The target is an odorant binding protein from the moth genus Dendrolimus. The site is a mostly helical surface of acidic, polar and a few aliphatic side chains, interrupted by a short loop. All structures and effects described here were predicted, and none rests on a binding measurement.

Target sequence: MKIQIVVLFSILVVVSRAERTPYHLPEKETENLLQVGSQCLTETNVPTETWDAIKKDKYEHDDIYKKFLFCMMTKLEFVDDQGHPIKNKLYGTFKEDDLKKVIDKCGADPKGDTPVDVTYSFYKCCIDNTNIRIAI

The starting design was an 82-residue minibinder: DPLIDPEEMKRMAEQTLKDAFSPDKSKEERNRMLDEFQSLIQEQKEQAKEQGNMEAKEKFRKIFYEFNDKAIENLRELQKQQ

A model of the two together, with the target as the first chain:
């Protein structure tokens, strides 16, 4: 019984900790992400250690995260001030056809009570339909 | 179009961090100062690239990353005082 429980827990931990494939943006876009990231840390009062976890896709998506995501997405011009995706900017950044299809699917009608929620709905749909994380 | 000397840019980065995080700067003023200097480093990096000066380009790239890391560390220290 104890050995079976340990094995099952180890399998669940391994599965739950499966890493997303790093997606590498060109140098300029990566550096813009870092610049926007530092601005949004200041604006949203996100603890700086949280930024390290966010970059590694290891931070829980709480309300603080969602506000930070909205700040990032608007400054990157991936969404407008209502949280709706800006396709031409997203396609200019994510060039692969499979990623563009996910952007189209998830961006058609993202739902939410606020621009923060609309943005997160779009983002959540995208990460649920891909296996990437932006590498910084 | 002469480039800023990368060693002078490094000194400017150190001074910008000192000034932006001084007690008399508001959050908004600090964010503007950091953003403007980050943009300046990127402009110099791109100009060096356009001129074919890859040594300067790489030095500016390193300065950008160091500046960002130090800005985040300074923000961490400020948050601890709250």

Binder helix 2 lay along target E31, Q35, Q39 and T42, while helix 3 ran from target E27 past L34 and L41 to the N45–P47 loop and T48. Each round edited the binder and was judged against the reference, the best design so far.

Round 1 introduced N68M, which was predicted to bind more weakly and was discarded. Binder N68, in helix 3, had only grazed target L34 and Q35. The methionine variant could not be placed reliably, so its contacts offered no explanation.

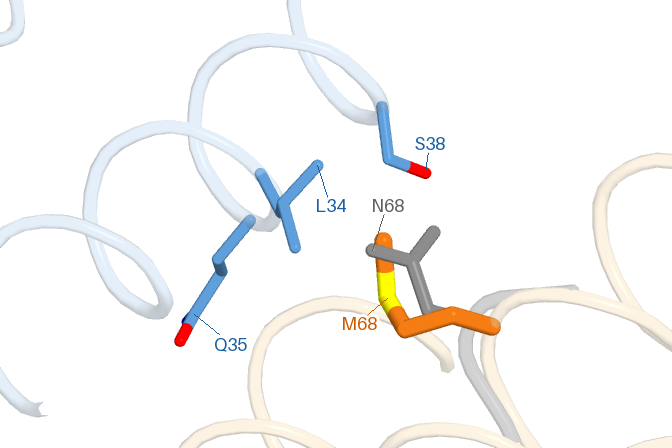
N68M near target L34, Q35 and S38, with the old side chain gray, the new one orange and target residues blue. The close-ups each come from a single predicted structure, whose polar contacts are dashed; the discussion ignores those that don't recur across predictions.

In round 2, F64R/N68F/R76T/Q79L was computed to be strongly unfavorable. In helix 3, F64 had rested against target E31, N68 had skirted L34 and Q35, R76 had touched T48, and Q79 had hydrogen-bonded to the backbone of V46 and T48. No dependable binding mode remained, and no single edit could be blamed.

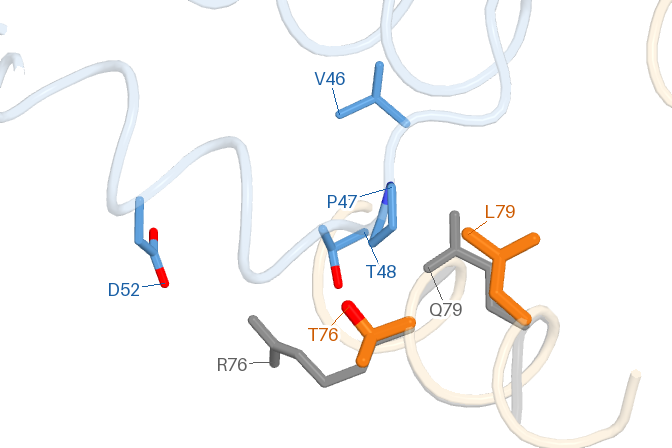
Q79L and R76T, laid onto the earlier pose, with target V46, P47, T48 and D52.

With Q42K in round 3, predicted affinity increased. This helix 2 position exchanged its hydrogen bond to target E31 for one to Q35. Binder K45 gained packing against E31, while R61 and Y65 lost contact with it. Added positive charge near an acidic patch may have helped. The variant became the reference.

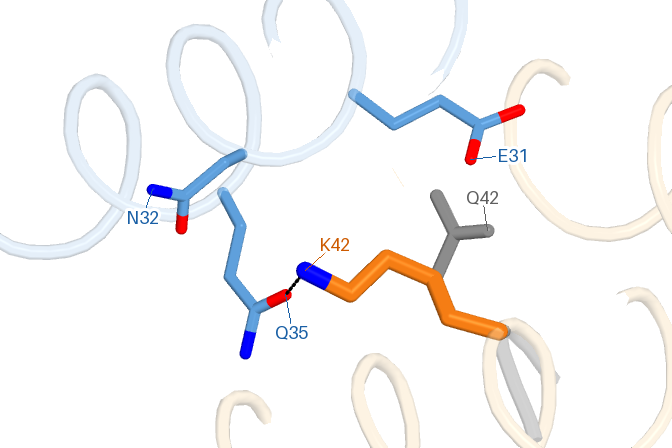
Q42K with target E31, N32 and Q35.

Round 4 tested Q79Y, and predicted affinity decreased sharply. The glutamine had bonded to the target backbone at V46 and T48, whereas the variant had no credible placement. A bulky ring probably could not reproduce the geometry of the flexible amide.

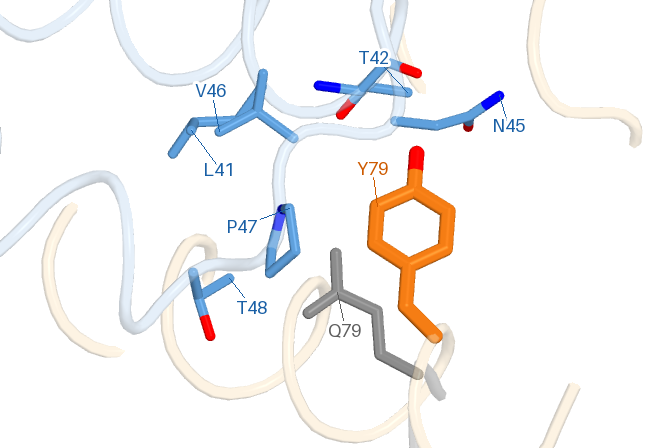
Q79Y, laid onto the earlier pose, with target L41, T42 and N45–T48.

D35S, in round 5, was computed to be favorable and was carried forward. This helix 2 serine kept the hydrogen bonds to target Q35 and Q39 but gave up packing against Q39. Elsewhere, binder E46 formed a salt bridge with target K28, although it also approached the like-charged E27. These mixed changes did not clearly explain the gain.

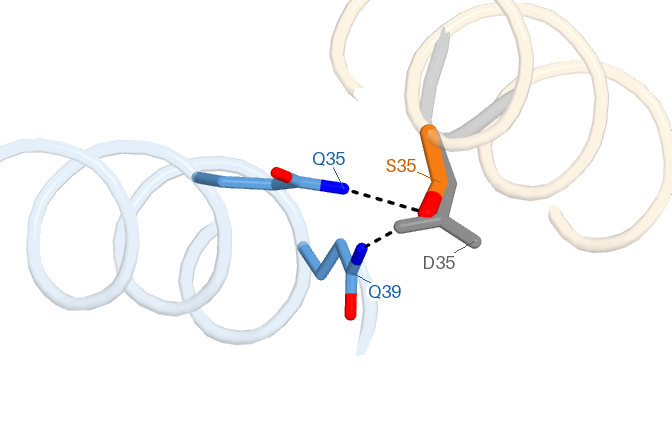
D35S with target Q35 and Q39.

In round 6, the S35L variant was predicted to bind more weakly. Leucine lay against target Q35 and Q39 and retained the backbone hydrogen bond to Q35, but lost the side-chain bonds to both. The two target amides apparently preferred a polar partner.

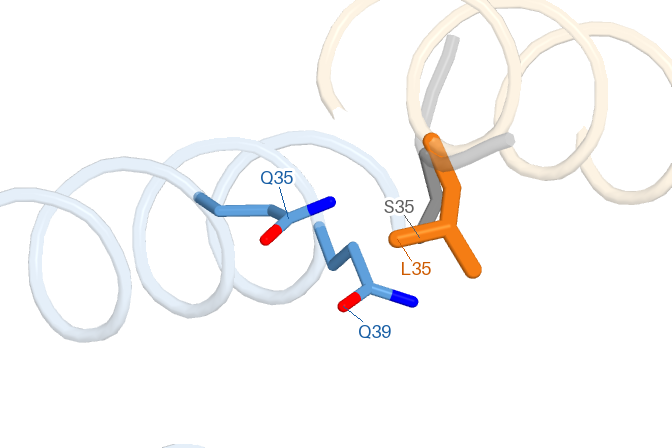
S35L with target Q35 and Q39.

Round 7 made L75S, which caused a large decrease in predicted affinity. The helix 3 leucine had nestled against target L41 and T48, and the serine variant could not be positioned with confidence. Serine was probably too small to cover this partly nonpolar patch.

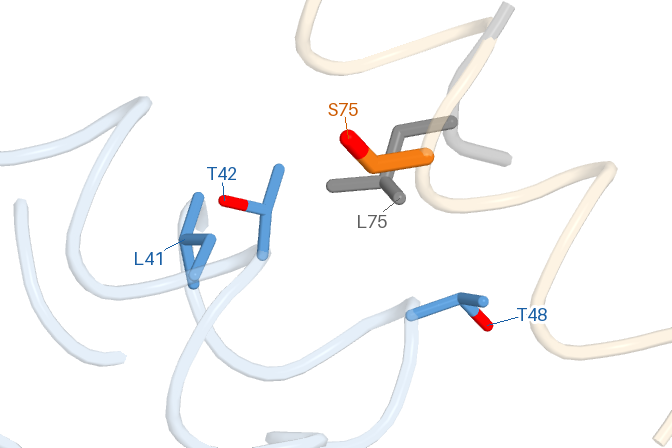
L75S with target L41, T42 and T48.

K57R followed in round 8; it was predicted to bind more tightly and became the reference. Both residues formed a salt bridge from helix 3 to target E27, but the broader guanidinium group may have engaged the carboxylate better. Binder E46 also moved away from E27, and binder K42 and I72 gained packing against target E31 and S38, respectively. Binder Q38 lost its hydrogen bond to S38.

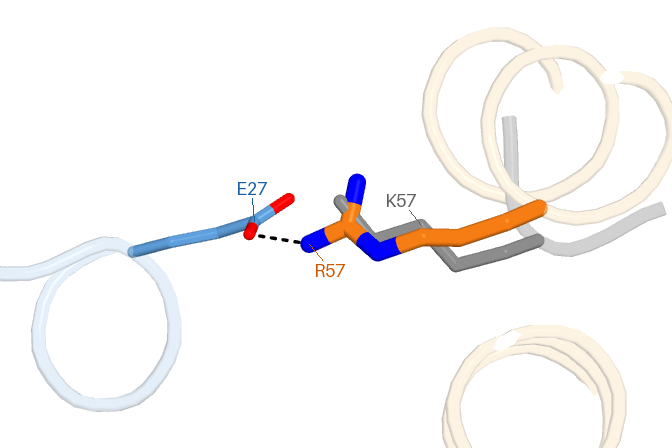
K57R with target E27.

For Q79H in round 9, predicted affinity decreased. Glutamine had bonded to the backbone of target V46 and T48 and leaned on P47, whereas histidine merely brushed the loop. Binder L75 also lost its hold on target L41 and T48. As with tyrosine, a ring seemed a poor substitute for the amide.

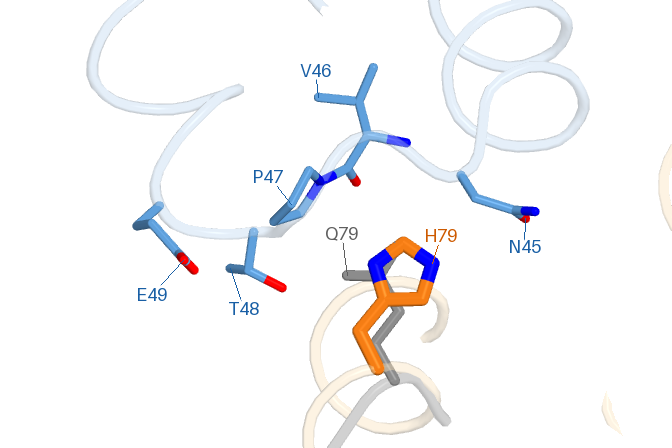
Q79H with target N45–E49.

The round 10 combination, Q38R/K42F/L75N/Q79E, was computed to be highly unfavorable. It replaced the helix 2 residues that met target E31 and Q35, the leucine over L41 and T48, and the amide bonded to the loop. The resulting complex was too uncertain to interpret, and the individual effects could not be separated.

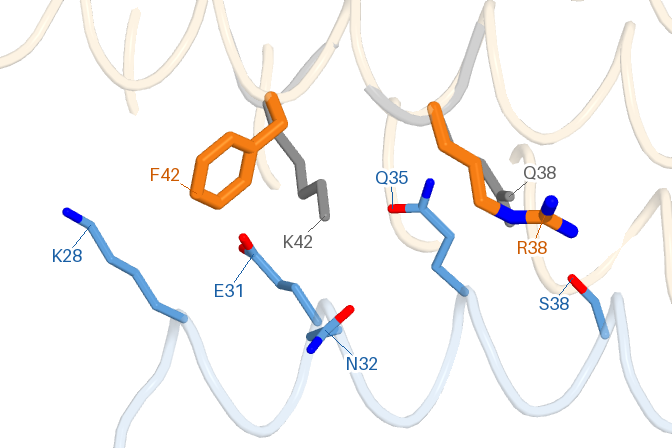
K42F and Q38R, laid onto the earlier pose, with target K28, E31, N32, Q35 and S38.

Round 11 tested K27Q/N31D/S35D/K45Q, which was predicted to bind much more weakly. Along helix 2, K27 had bonded to target N45, N31 to Q39 and T42, and S35 to Q35 and Q39, while K45 had formed salt bridges with E27 and E31. No reliable arrangement emerged. All four edits made the binder more negative, which plausibly clashed with this acidic surface.

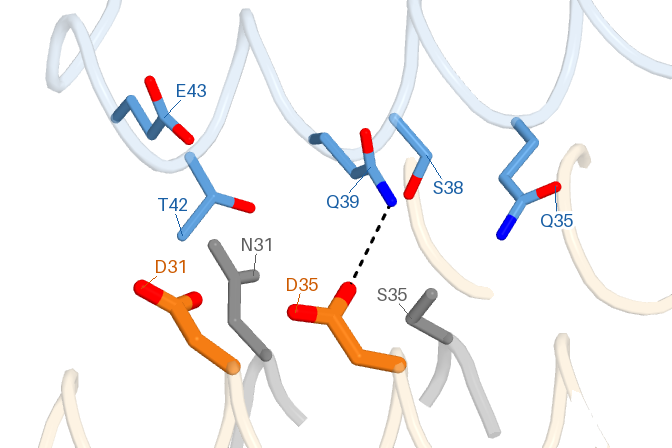
N31D and S35D with target Q35, S38, Q39, T42 and E43.

R76Q, in round 12, was computed to be unfavorable. In the reference, this helix 3 arginine hydrogen-bonded to target T48 and formed a salt bridge with D52. Glutamine still touched T48 but made neither polar interaction, suggesting that the length and charge of arginine mattered.

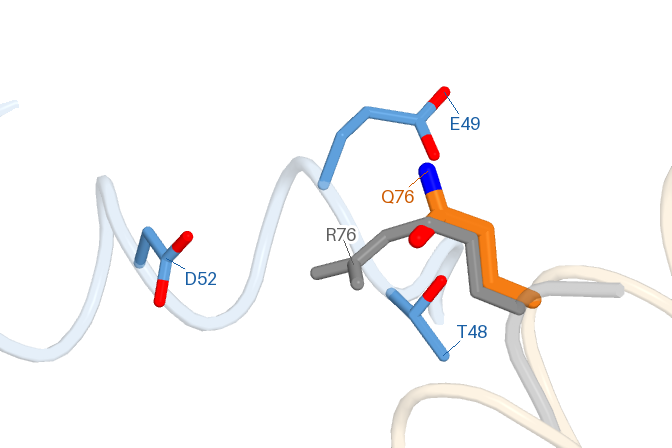
R76Q with target T48, E49 and D52.

Round 13 restored aspartate with S35D, and predicted affinity was essentially unchanged. The hydrogen bonds to target Q35 and Q39 persisted, and packing against Q39 returned. The advantage of serine in round 5 thus appeared to depend on context, with either small polar residue serving here. The reference kept serine.

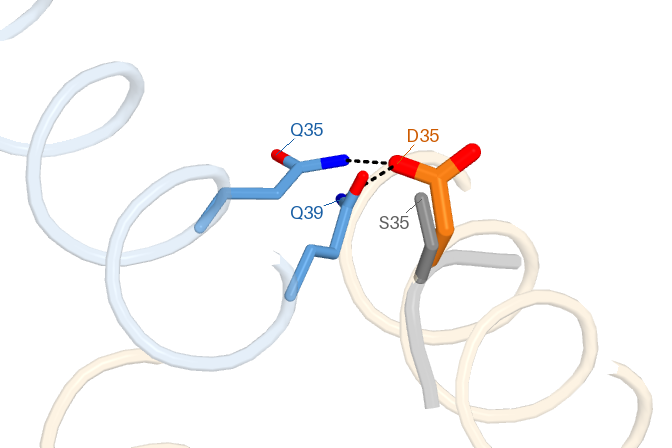
S35D with target Q35 and Q39.

In round 14, the reversion K42Q lowered predicted affinity. Glutamine bonded to target E31 instead of Q35, and binder S35 also lost its hydrogen bonds to Q35. Renewed salt bridges from binder R61 to target E27 and E31 evidently did not compensate. In agreement with round 3, lysine was retained.

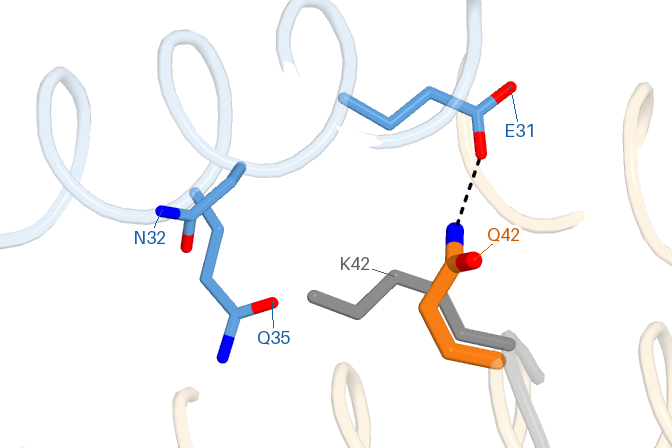
K42Q with target E31, N32 and Q35.

K27N/N31G/Q38F/L75H, in round 15, was predicted to bind more tightly and became the reference. In helix 2, position 27 shifted from target T42 and N45 to E43. G31 gave up the asparagine's hydrogen bonds to target Q39 and T42, while binder R30 gained one to T42. F38 spread across target Q35 and S38, where glutamine had covered only Q35. In helix 3, H75 left target T48 but kept L41, reached N45 and bonded to the V46 backbone. Histidine may have combined useful bulk with a polar group, although no edit was tested alone.

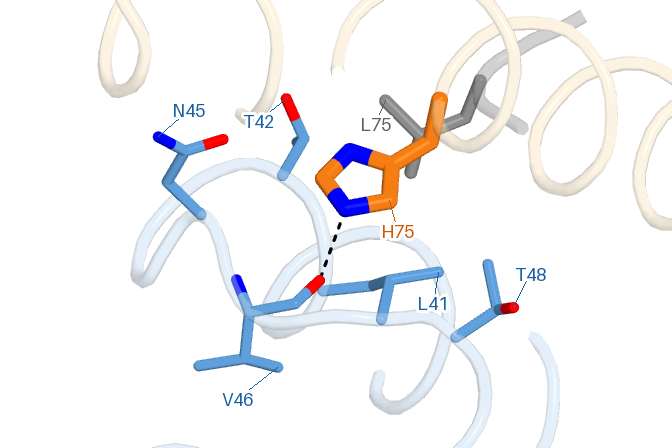
L75H with target L41, T42, N45, V46 and T48.

With R30Y/G31D/F38I/I72T in round 16, predicted affinity decreased greatly. The edits replaced the arginine bonded to target T42, put a charge near target E43, removed the ring over Q35 and S38, and shortened the side chain against L41 and T48. Any of these might have contributed, as the variant had no trustworthy binding mode.

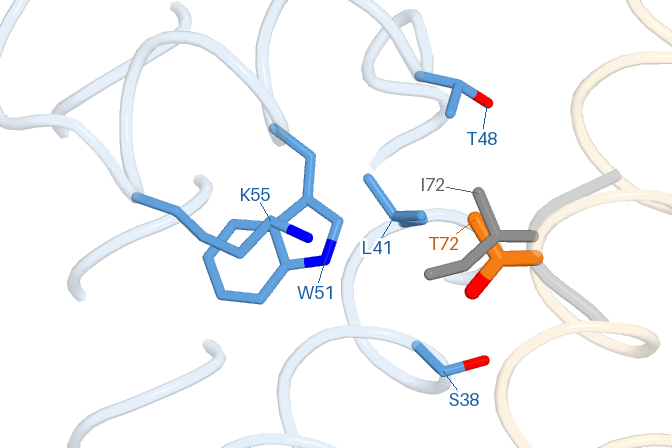
I72T with target S38, L41, T48, W51 and K55.

Round 17 introduced F38I/K45V/R61L/F64Y, which was computed to be strongly unfavorable. Binder F38 had covered target Q35 and S38, and F64 had covered E31 and L34. K45 had paired with target E27 and E31, which R61 only skimmed. The variant's placement was uncertain; losing positive charge beside these glutamates was a plausible but untested cause.

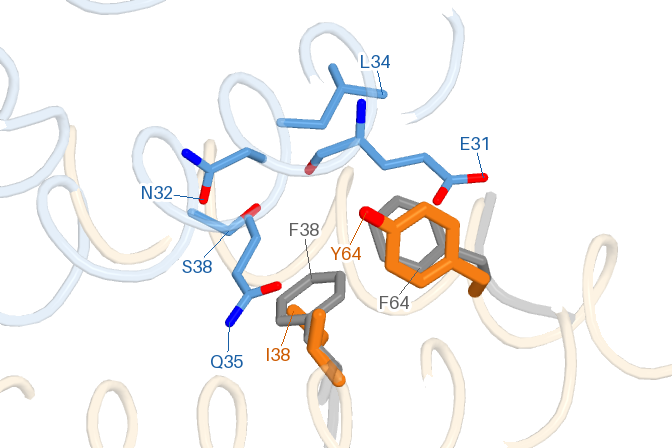
F64Y and F38I, laid onto the earlier pose, with target E31, N32, L34, Q35 and S38.

The best design overall was that of round 15, carrying K27N/N31G/D35S/Q38F/Q42K/K57R/L75H. It was predicted to bind much more tightly than the start, with a confidently modelled interface.

Final sequence: DPLIDPEEMKRMAEQTLKDAFSPDKSNEERGRMLSEFFSLIKEQKEQAKEQGNMEAREKFRKIFYEFNDKAIENHRELQKQQ

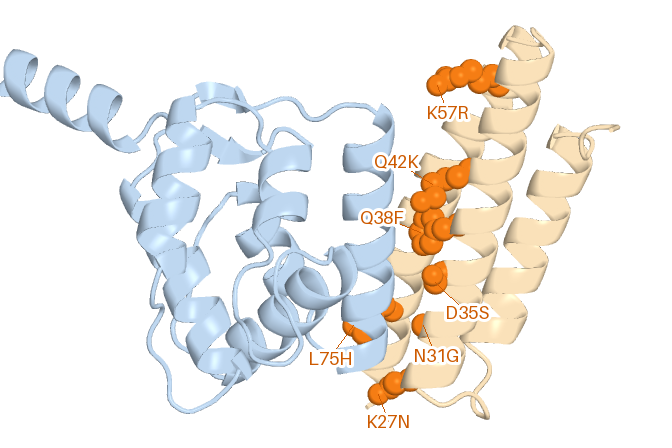
The final complex, with the target pale blue, the binder pale orange and side chains differing from the start as orange spheres.

For this target, the predictions favored positive charge around E27 and E31, supplied by binder K45 and R57, with K42 nearby bonding to target Q35. They also favored a small hydrogen-bonding residue at binder position 35, facing target Q35 and Q39. At the other end of the site, they preferred arginine at binder 76 beside target T48, glutamine at 79 against the loop backbone, and a sizeable residue at 75, leucine or histidine, over target L41.

The modelled interface also drew on binder F38 over target Q35 and S38, F64 and Y65 against L34, I72 against L41 and T48, and hydrogen bonds from binder R30 to T42 and N68 to S38, although most of these positions were never edited alone. The predictions disfavored tyrosine or histidine at binder 79, serine at 75, leucine at 35, methionine at 68, glutamine at 42 or 76, and combinations that stripped positive charge from the face meeting the target's glutamates.